# Nanobody recognition of a bacterial CoA-binding domain

An arginine projects from a helix of the target, a bacterial CoA-binding domain-containing protein, offering a partner both a positive charge and a long flank to lie against. A nanobody (VHH) is designed to cover it and the neighbouring loops.

Target sequence: MDLKEIMQYDNFVVAGDTLNEEKYAYKIKHELIDNGYKVYSVGKELKSLNDIEEEVDILDLCINPPAGLKLLKENKKKFKGVIIQPGAGSEEITKFLDENNYNYMDGCLLVGIRLYPKNVTKMYKK

Starting nanobody sequence: QVQLQESGGGLVQAGGSLRLSCAASAADIRFAYMGWYRQAPGKERAAAAAALRNGRNDAADSVKGRFTISRDNAKNTVYLQMNSLKPEDTAVYYCAALALGPNDYEYWGQGTQVTVSS

In silico complex, binder last:
Amino acid sequence: MDLKEIMQYDNFVVAGDTLNEEKYAYKIKHELIDNGYKVYSVGKELKSLNDIEEEVDILDLCINPPAGLKLLKENKKKFKGVIIQPGAGSEEITKFLDENNYNYMDGCLLVGIRLYPKNVTKMYKK
Amino acid sequence: QVQLQESGGGLVQAGGSLRLSCAASAADIRFAYMGWYRQAPGKERAAAAAALRNGRNDAADSVKGRFTISRDNAKNTVYLQMNSLKPEDTAVYYCAALALGPNDYEYWGQGTQVTVSS
């Protein structure tokens, strides 16, 4: 699984602090929205991946590794893939993902958004 | 403060090659997502051309196979090797670092002009 494949999906879950402007989770959420993706936020907003009623495609782990592992172990949603942001991974997380047959990669969604942009942004905004 | 300094831009004929350099100071680039971005004339935003982390190269479709990003850790420098240049590659090229940490932001160089003539 690579960034190009990930950016073909529309429904993203960002796990992390999406309310603090100084956090990467906040920046990722807003760049996804600005680029026409649907985003659900878990951690500071929703408390569990299972609180999302809608279909999801990609889980972005942008949270400390113990918290990310807890979210994964509690998860009942079916993700097409998991992207692990720098600093969000651990051996325990990759072991869990491997044992449960997840598709995953280490990467950064900001890089994906910017390498493979949709053709729809900032058309009518100041 | 992290500082990025680009060099190696200039005027080149179509089909030619250039190598851009990005020297970093005040930060160790080994652990950052390093990338090259370009802003073509008349475009509102720079688009990513290539990115590098942990030896993995990613490139935009428009430059794949022609541009290669690499790193020299001893010099704390990132390179963009540009081959088979086309007029549509004309742009200001920026080096950028996505820093890692709780308060980290993007760091950008000042840019270097690349002009590809017919």

All structures and binding outcomes here are computed predictions, not measurements. Residues are numbered sequentially along each chain, not by an antibody scheme.

At the outset, that arginine, Arg114, pairs with Glu106 of the binder's CDR3 loop and rests against framework residues Tyr37 and Ala48. All three CDR loops touch target Pro86. Each step edits the baseline, the best design up to that point.

## Around the helix bearing Arg114

Step 1 puts isoleucine in place of binder Tyr33 and asparagine in place of Glu106. The tyrosine, in CDR1, covers target Pro86, Gly107, Cys108 and Val111; the glutamate forms salt bridges with target Lys27 and Arg114. This pair tends to worsen predicted binding and is dropped. No reliable pose emerges, and either the lost ring or the lost charge could be responsible.

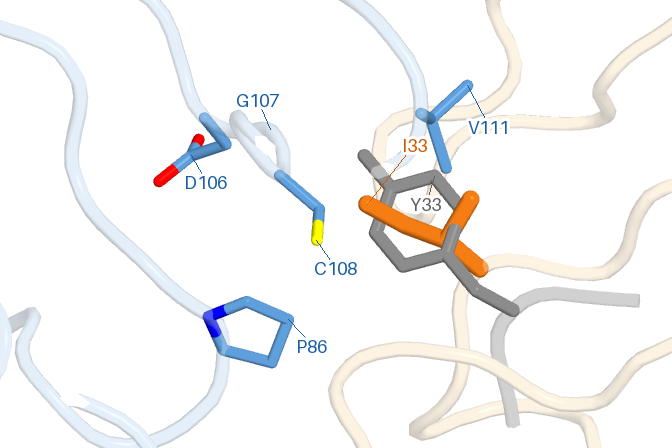
Isoleucine (new, orange) in place of Tyr33 (old, gray), with target residues in blue, including Pro86, Cys108 and Val111. Only one of the repeated predictions is pictured each time, with dashes for its possible hydrogen bonds; the discussion ignores those that don't recur across predictions.

Step 2 tries alanine in place of Glu106, the same bridging residue, and tyrosine in place of CDR2 Ala59, whose backbone hydrogen-bonds to target Tyr116. Predicted affinity falls below that of the baseline, which stays. The variant cannot be placed with confidence. Removing the carboxylate is again a plausible cause, though added bulk at position 59 may contribute.

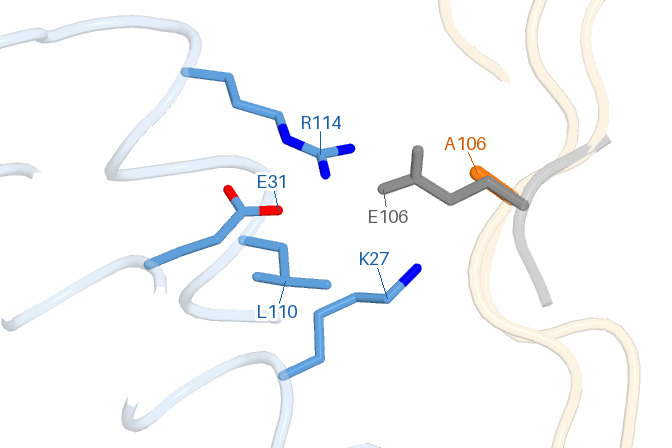
Alanine in place of Glu106, overlaid on the earlier pose, with target Lys27, Glu31 and Arg114.

Step 3 places phenylalanine at CDR3 Ala99, which grazes target Tyr24, and serine at Tyr105, which leans on target Glu22. Modelled binding trails the baseline, and neither edit is kept. Without a dependable pose, crowding by the new ring cannot be distinguished from loss of the old one.

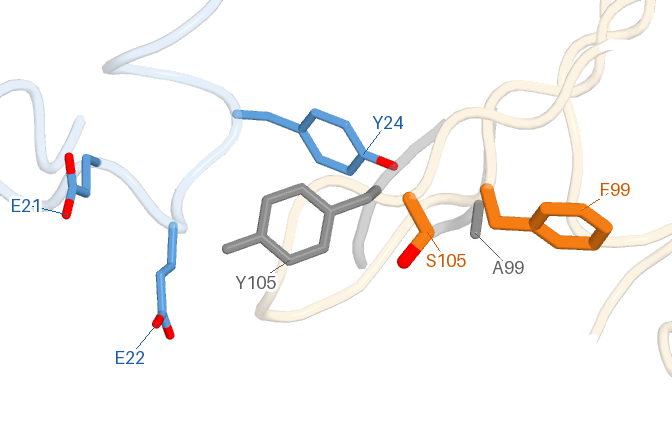
Serine in place of Tyr105 and phenylalanine in place of Ala99, with target Glu21, Glu22 and Tyr24.

## CDR2 and CDR3 on the flanks of the site

Step 4 introduces glutamate in place of CDR2 Asp58, which touches target Leu3, and arginine in place of Tyr105, the neighbour of target Glu22. The outcome is a large predicted gain in binding, and both edits enter the baseline.

The binder shifts. Glu58 lies against target Leu115 and hydrogen-bonds to Tyr116, while Arg105 only skims target Tyr24 and Lys27. Binder Ala47 takes over from Ala48 on the helix, and Ala59 loses its hydrogen bond. Glutamate's longer reach may help, but the two edits are not tested apart.

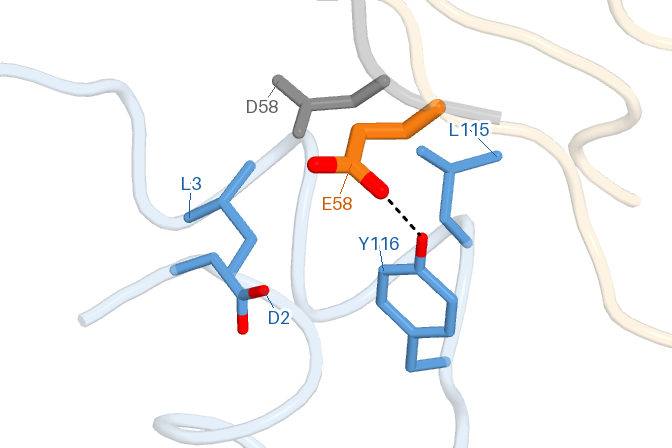
Glutamate in place of Asp58, with target Leu3, Leu115 and Tyr116.

Step 5 sets glutamate in place of CDR3 Asp104, which has only marginal contact with target Tyr24. In this variant, computed recognition about equals that of the baseline, so aspartate stays. The new residue's backbone hydrogen-bonds to Tyr24, and binder Glu44 meets target Met123, apparently to little effect.

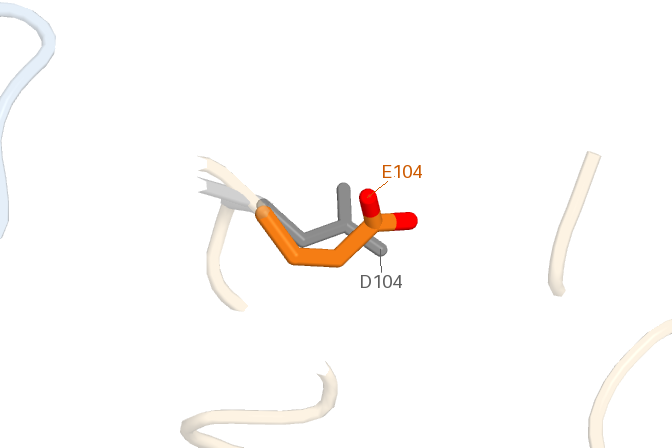
Glutamate in place of Asp104, with no target residue near enough to draw.

Step 6 puts tyrosine in place of CDR2 Arg53, which rests on target Pro86. This edit tends to improve predicted binding and is carried forward. The ring settles against target Leu3 and Met105, hydrophobic partners that probably suit an uncharged aromatic residue. Binder Asn54 gains a hydrogen bond to the backbone of target Asp106, Ala48 resumes the helix contact in place of Ala47, and Glu58 leaves target Leu115.

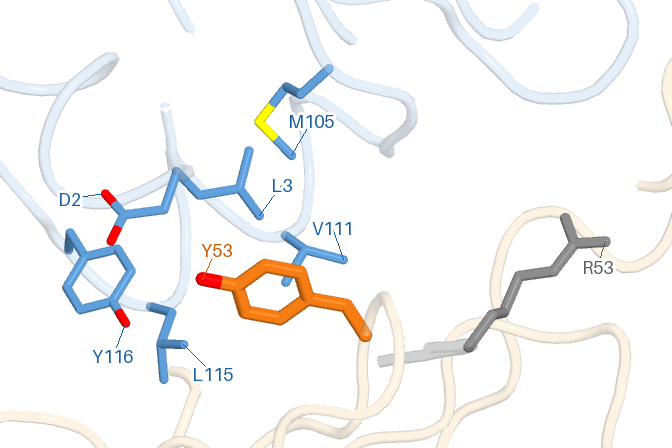
Tyrosine in place of Arg53, with the old binder overlaid on the new pose, near target Leu3 and Met105.

Step 7 tests methionine in place of binder Arg105, now just brushing target Tyr24. Predicted affinity stands far below that of the baseline, and arginine is retained. Methionine's backbone hydrogen-bonds to Tyr24, but the pose moves: binder Tyr53 loses target Leu3, Leu52 meets target Val111, and Ala47 again displaces Ala48. Arginine's sparse contacts do not explain so large an effect; its charge may help orient the binder.

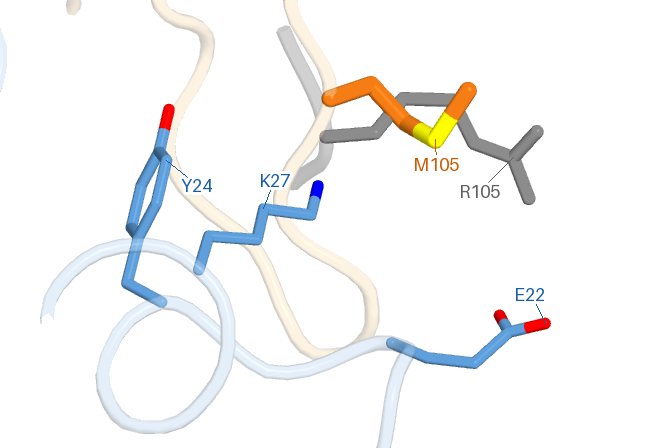
Methionine in place of Arg105, with target Glu22, Tyr24 and Lys27.

## Val111, Pro86 and the basic pair

Step 8 combines arginine in place of binder Tyr33, which spans target Pro86, Gly107, Cys108 and Val111, with leucine in place of Glu58, the hydrogen-bond partner of target Tyr116. Computed binding lags far behind the baseline, and both edits are discarded. No trustworthy pose results. A charge on a largely nonpolar patch and a forfeited hydrogen bond are both plausible costs.

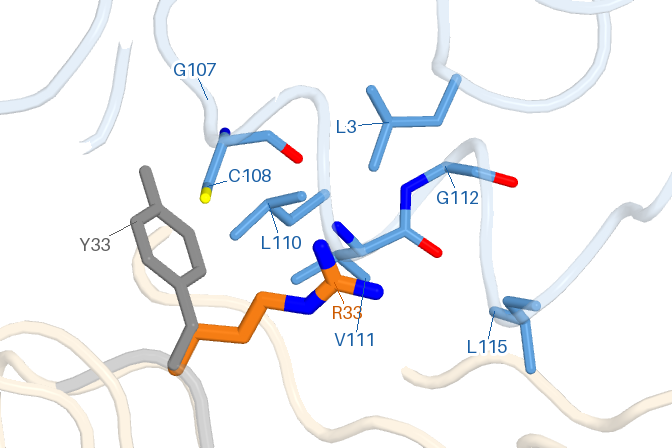
Arginine in place of Tyr33, overlaid on the earlier pose, with target Gly107, Cys108 and Val111.

Step 9 places aspartate at binder Glu106, which bridges target Lys27 and Arg114, touches Tyr24 and lies near the like-charged Glu31. The outcome is a large loss of predicted binding, so glutamate remains. The pose is uncertain, but because the charge is unchanged, reach is the likely issue: a side chain one methylene shorter may fail to engage both basic residues.

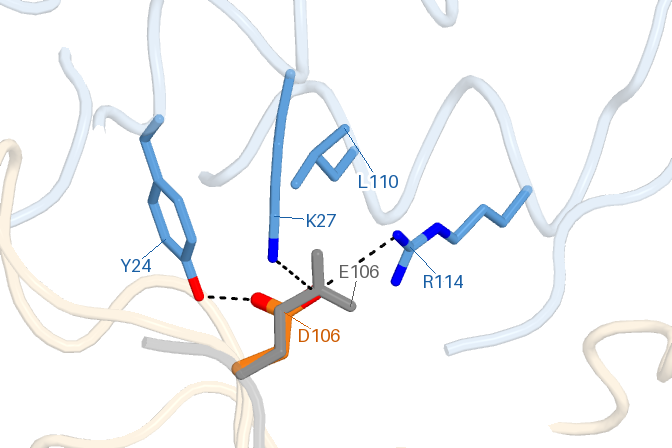
Aspartate in place of Glu106, with target Tyr24, Lys27 and Arg114.

Step 10 brings proline in place of CDR2 Ala51, which lightly contacts target Val111 and Leu115, and arginine in place of CDR3 Asn103, which hydrogen-bonds to target Lys23. Modelled recognition is much poorer than in the baseline, which stands. The complex has no well-defined pose. Proline may distort the backbone, or arginine may repel the lysine.

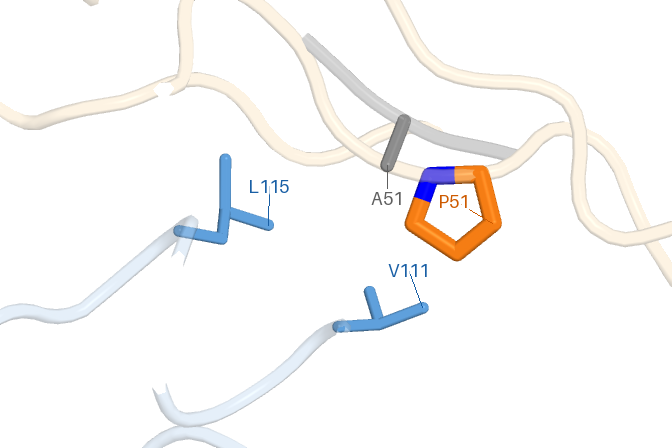
Proline in place of Ala51, overlaid on the earlier pose, with target Val111 and Leu115.

For step 11, consider glycine in place of CDR1 Ala32, a residue with no consistent target contact. It tends to improve predicted binding and joins the baseline. Gly32 itself scarcely reaches target Pro86, but the binder resettles. Its Tyr33 leaves target Pro86 and Gly107, both Tyr33 and Tyr37 hydrogen-bond to target Arg114, and Ala47 replaces Ala48 against that arginine. Glycine's backbone freedom may permit the rearrangement.

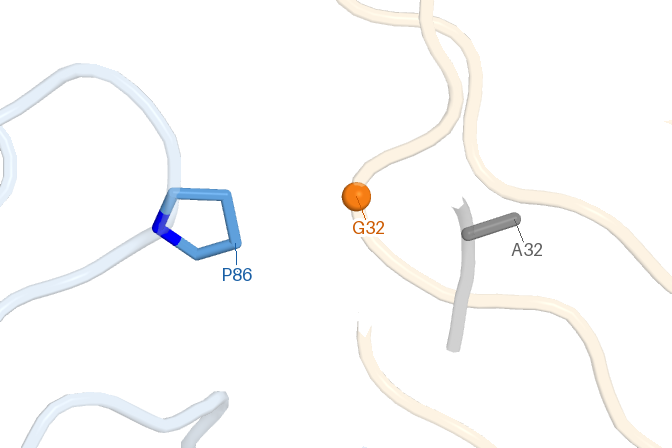
Glycine in place of Ala32, with target Pro86.

## The surface from Tyr24 to Cys108 and Pro86

Step 12 returns to glutamate in place of binder Asp104. The aspartate now lies against target Lys23 and Tyr24, hydrogen-bonds to the Tyr24 backbone, and makes a backbone-to-backbone bond with target Glu22. Predicted affinity stands roughly level with the baseline, and the edit is not adopted. Glutamate preserves the Lys23 and Tyr24 contacts, which probably suffices, although both it and binder Asn103 lack the former bonds to Glu22.

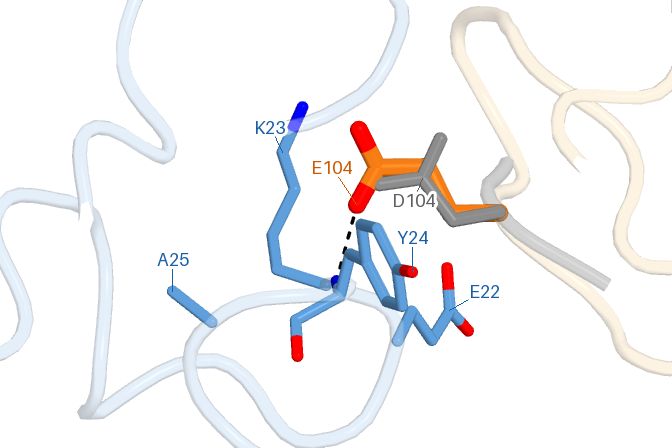
Glutamate in place of Asp104, with target Glu22, Lys23 and Tyr24.

Step 13 tries isoleucine in place of CDR3 Leu98, which presses on target Tyr24. Computed binding falls short of the baseline, so leucine stays. Isoleucine keeps that contact and adds a hydrogen bond from its backbone, but binder Tyr33 loses its bond to target Arg114, and Asn103 its bond to target Glu22. Branching next to the backbone may alter how the loop sits.

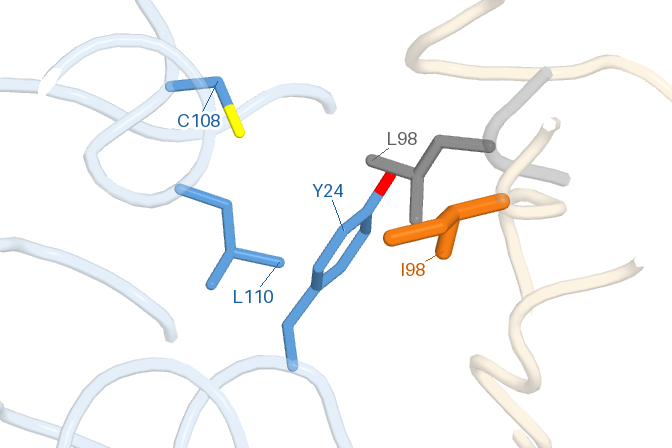
Isoleucine in place of Leu98, with target Tyr24, Cys108 and Leu110.

Step 14 pairs asparagine in place of CDR3 Leu100, which covers target Pro86, with arginine in place of Asp104, which engages target Glu22 through Tyr24. The predicted outcome is a large loss of binding, and the baseline holds. Asn100 hardly reaches Pro86. Arg104 still touches Tyr24 and bonds to the Pro86 backbone, but abandons Glu22 and Lys23. Reduced hydrophobic contact and charge reversal beside a lysine could each contribute.

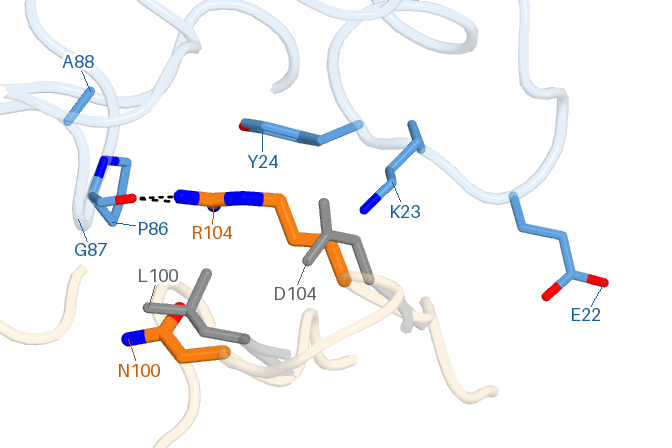
Arginine in place of Asp104 and asparagine in place of Leu100, with target Lys23, Tyr24 and Pro86.

Step 15 puts phenylalanine in place of CDR2 Leu52, which sits on target Gly107, and isoleucine in place of Leu98, beside target Tyr24. Predicted recognition is far poorer than in the baseline, and neither is kept. The ring spreads over target Gly107, Cys108 and Val111, and Ile98 retains Tyr24. However, hydrogen bonds to target Glu22 disappear, as does the packing of binder Glu58 against target Tyr116. Since isoleucine alone costs less, the bulky ring probably adds to the penalty.

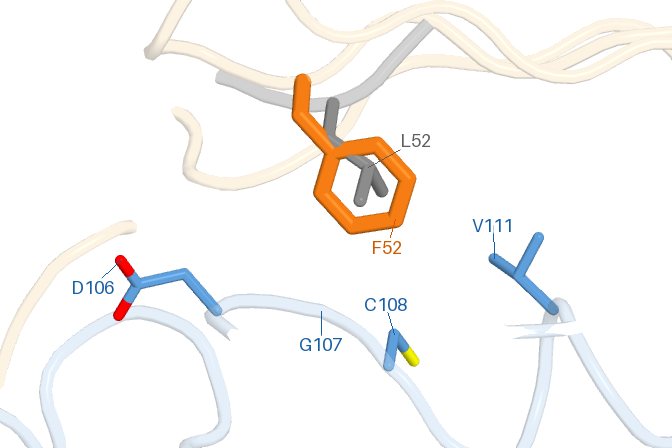
Phenylalanine in place of Leu52, with target Gly107, Cys108 and Val111.

For step 16, consider methionine in place of binder Leu98, which contacts target Tyr24, together with glutamate in place of Asp104, which lies along target Glu22 through Tyr24. The pair greatly improves predicted binding and enters the baseline.

Met98 reaches target Cys108 as well as Tyr24. Glu104 adds a salt bridge to target Lys23, while the bonds to Glu22 lapse and binder Glu106 comes near target Glu31. Glutamate alone makes little difference in step 12, which points to methionine, by itself or in cooperation with it. Its flexible, unbranched chain plausibly fits where leucine and isoleucine fall short.

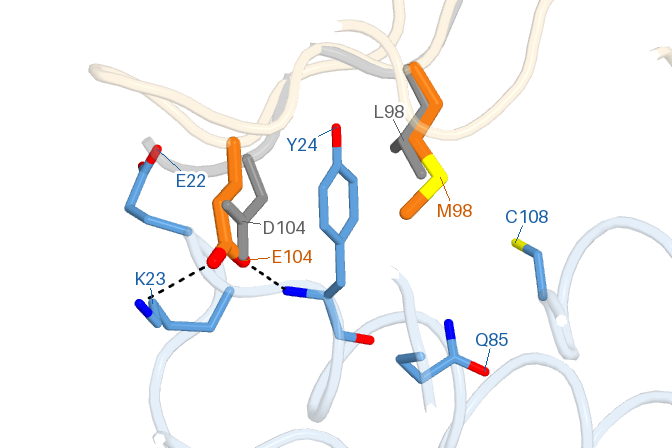
Glutamate in place of Asp104 and methionine in place of Leu98, with target Lys23, Tyr24 and Cys108.

Step 17 sets glutamine in place of binder Leu100, which rests on target Pro86. Predicted affinity stands below that of the baseline, and leucine is retained. Glutamine still contacts the proline, and binder Met98 gains target Leu110, but Tyr53 loses its own contact with Pro86 and Tyr33 its bond to target Arg114. A polar amide is probably a poorer match for the nonpolar proline ring, consistent with step 14.

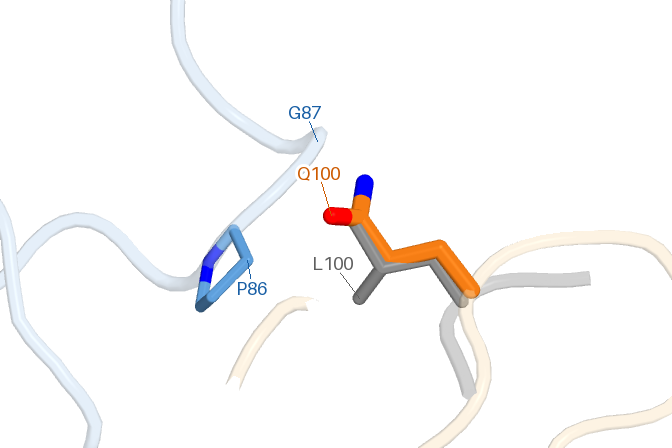
Glutamine in place of Leu100, with target Pro86 and Gly87.

## The assembled interface

The best design is that of step 16, with a confidently modelled interface and far better predicted binding than the start. It carries Gly32, Tyr53, Glu58, Met98, Glu104 and Arg105.

Final nanobody sequence: QVQLQESGGGLVQAGGSLRLSCAASAADIRFGYMGWYRQAPGKERAAAAAALYNGRNEAADSVKGRFTISRDNAKNTVYLQMNSLKPEDTAVYYCAAMALGPNEREYWGQGTQVTVSS

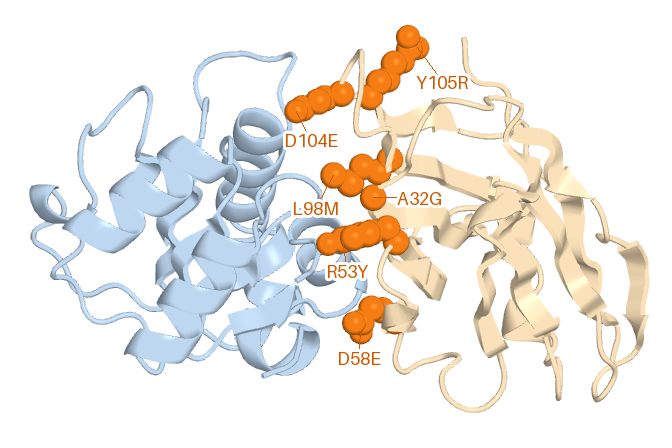
The final complex, with the target pale blue, the binder pale orange and side chains that differ from the start as orange spheres.

The predictions favor a binder that surrounds target Arg114, with tyrosines at 33 and 37 for hydrogen bonding and a glutamate at 106 long enough to reach target Lys27 too. They favor methionine at 98 against target Tyr24 and Cys108, an acidic residue at 104 beside target Lys23, and leucine at 100 with tyrosine at 53 around target Pro86. On the other flank, binder Glu58 bonds to target Tyr116 and Asp61 pairs with target Lys4, though neither is tested alone. Glycine at 32 and arginine at 105 appear to help indirectly.

The predictions disfavor shortening the acid at 106, isoleucine at 98, a polar amide at 100 and methionine at 105. Paired edits also argue, less firmly, against neutralizing 106, bulk at 52, proline at 51 and positive charge at 33, 103 or 104.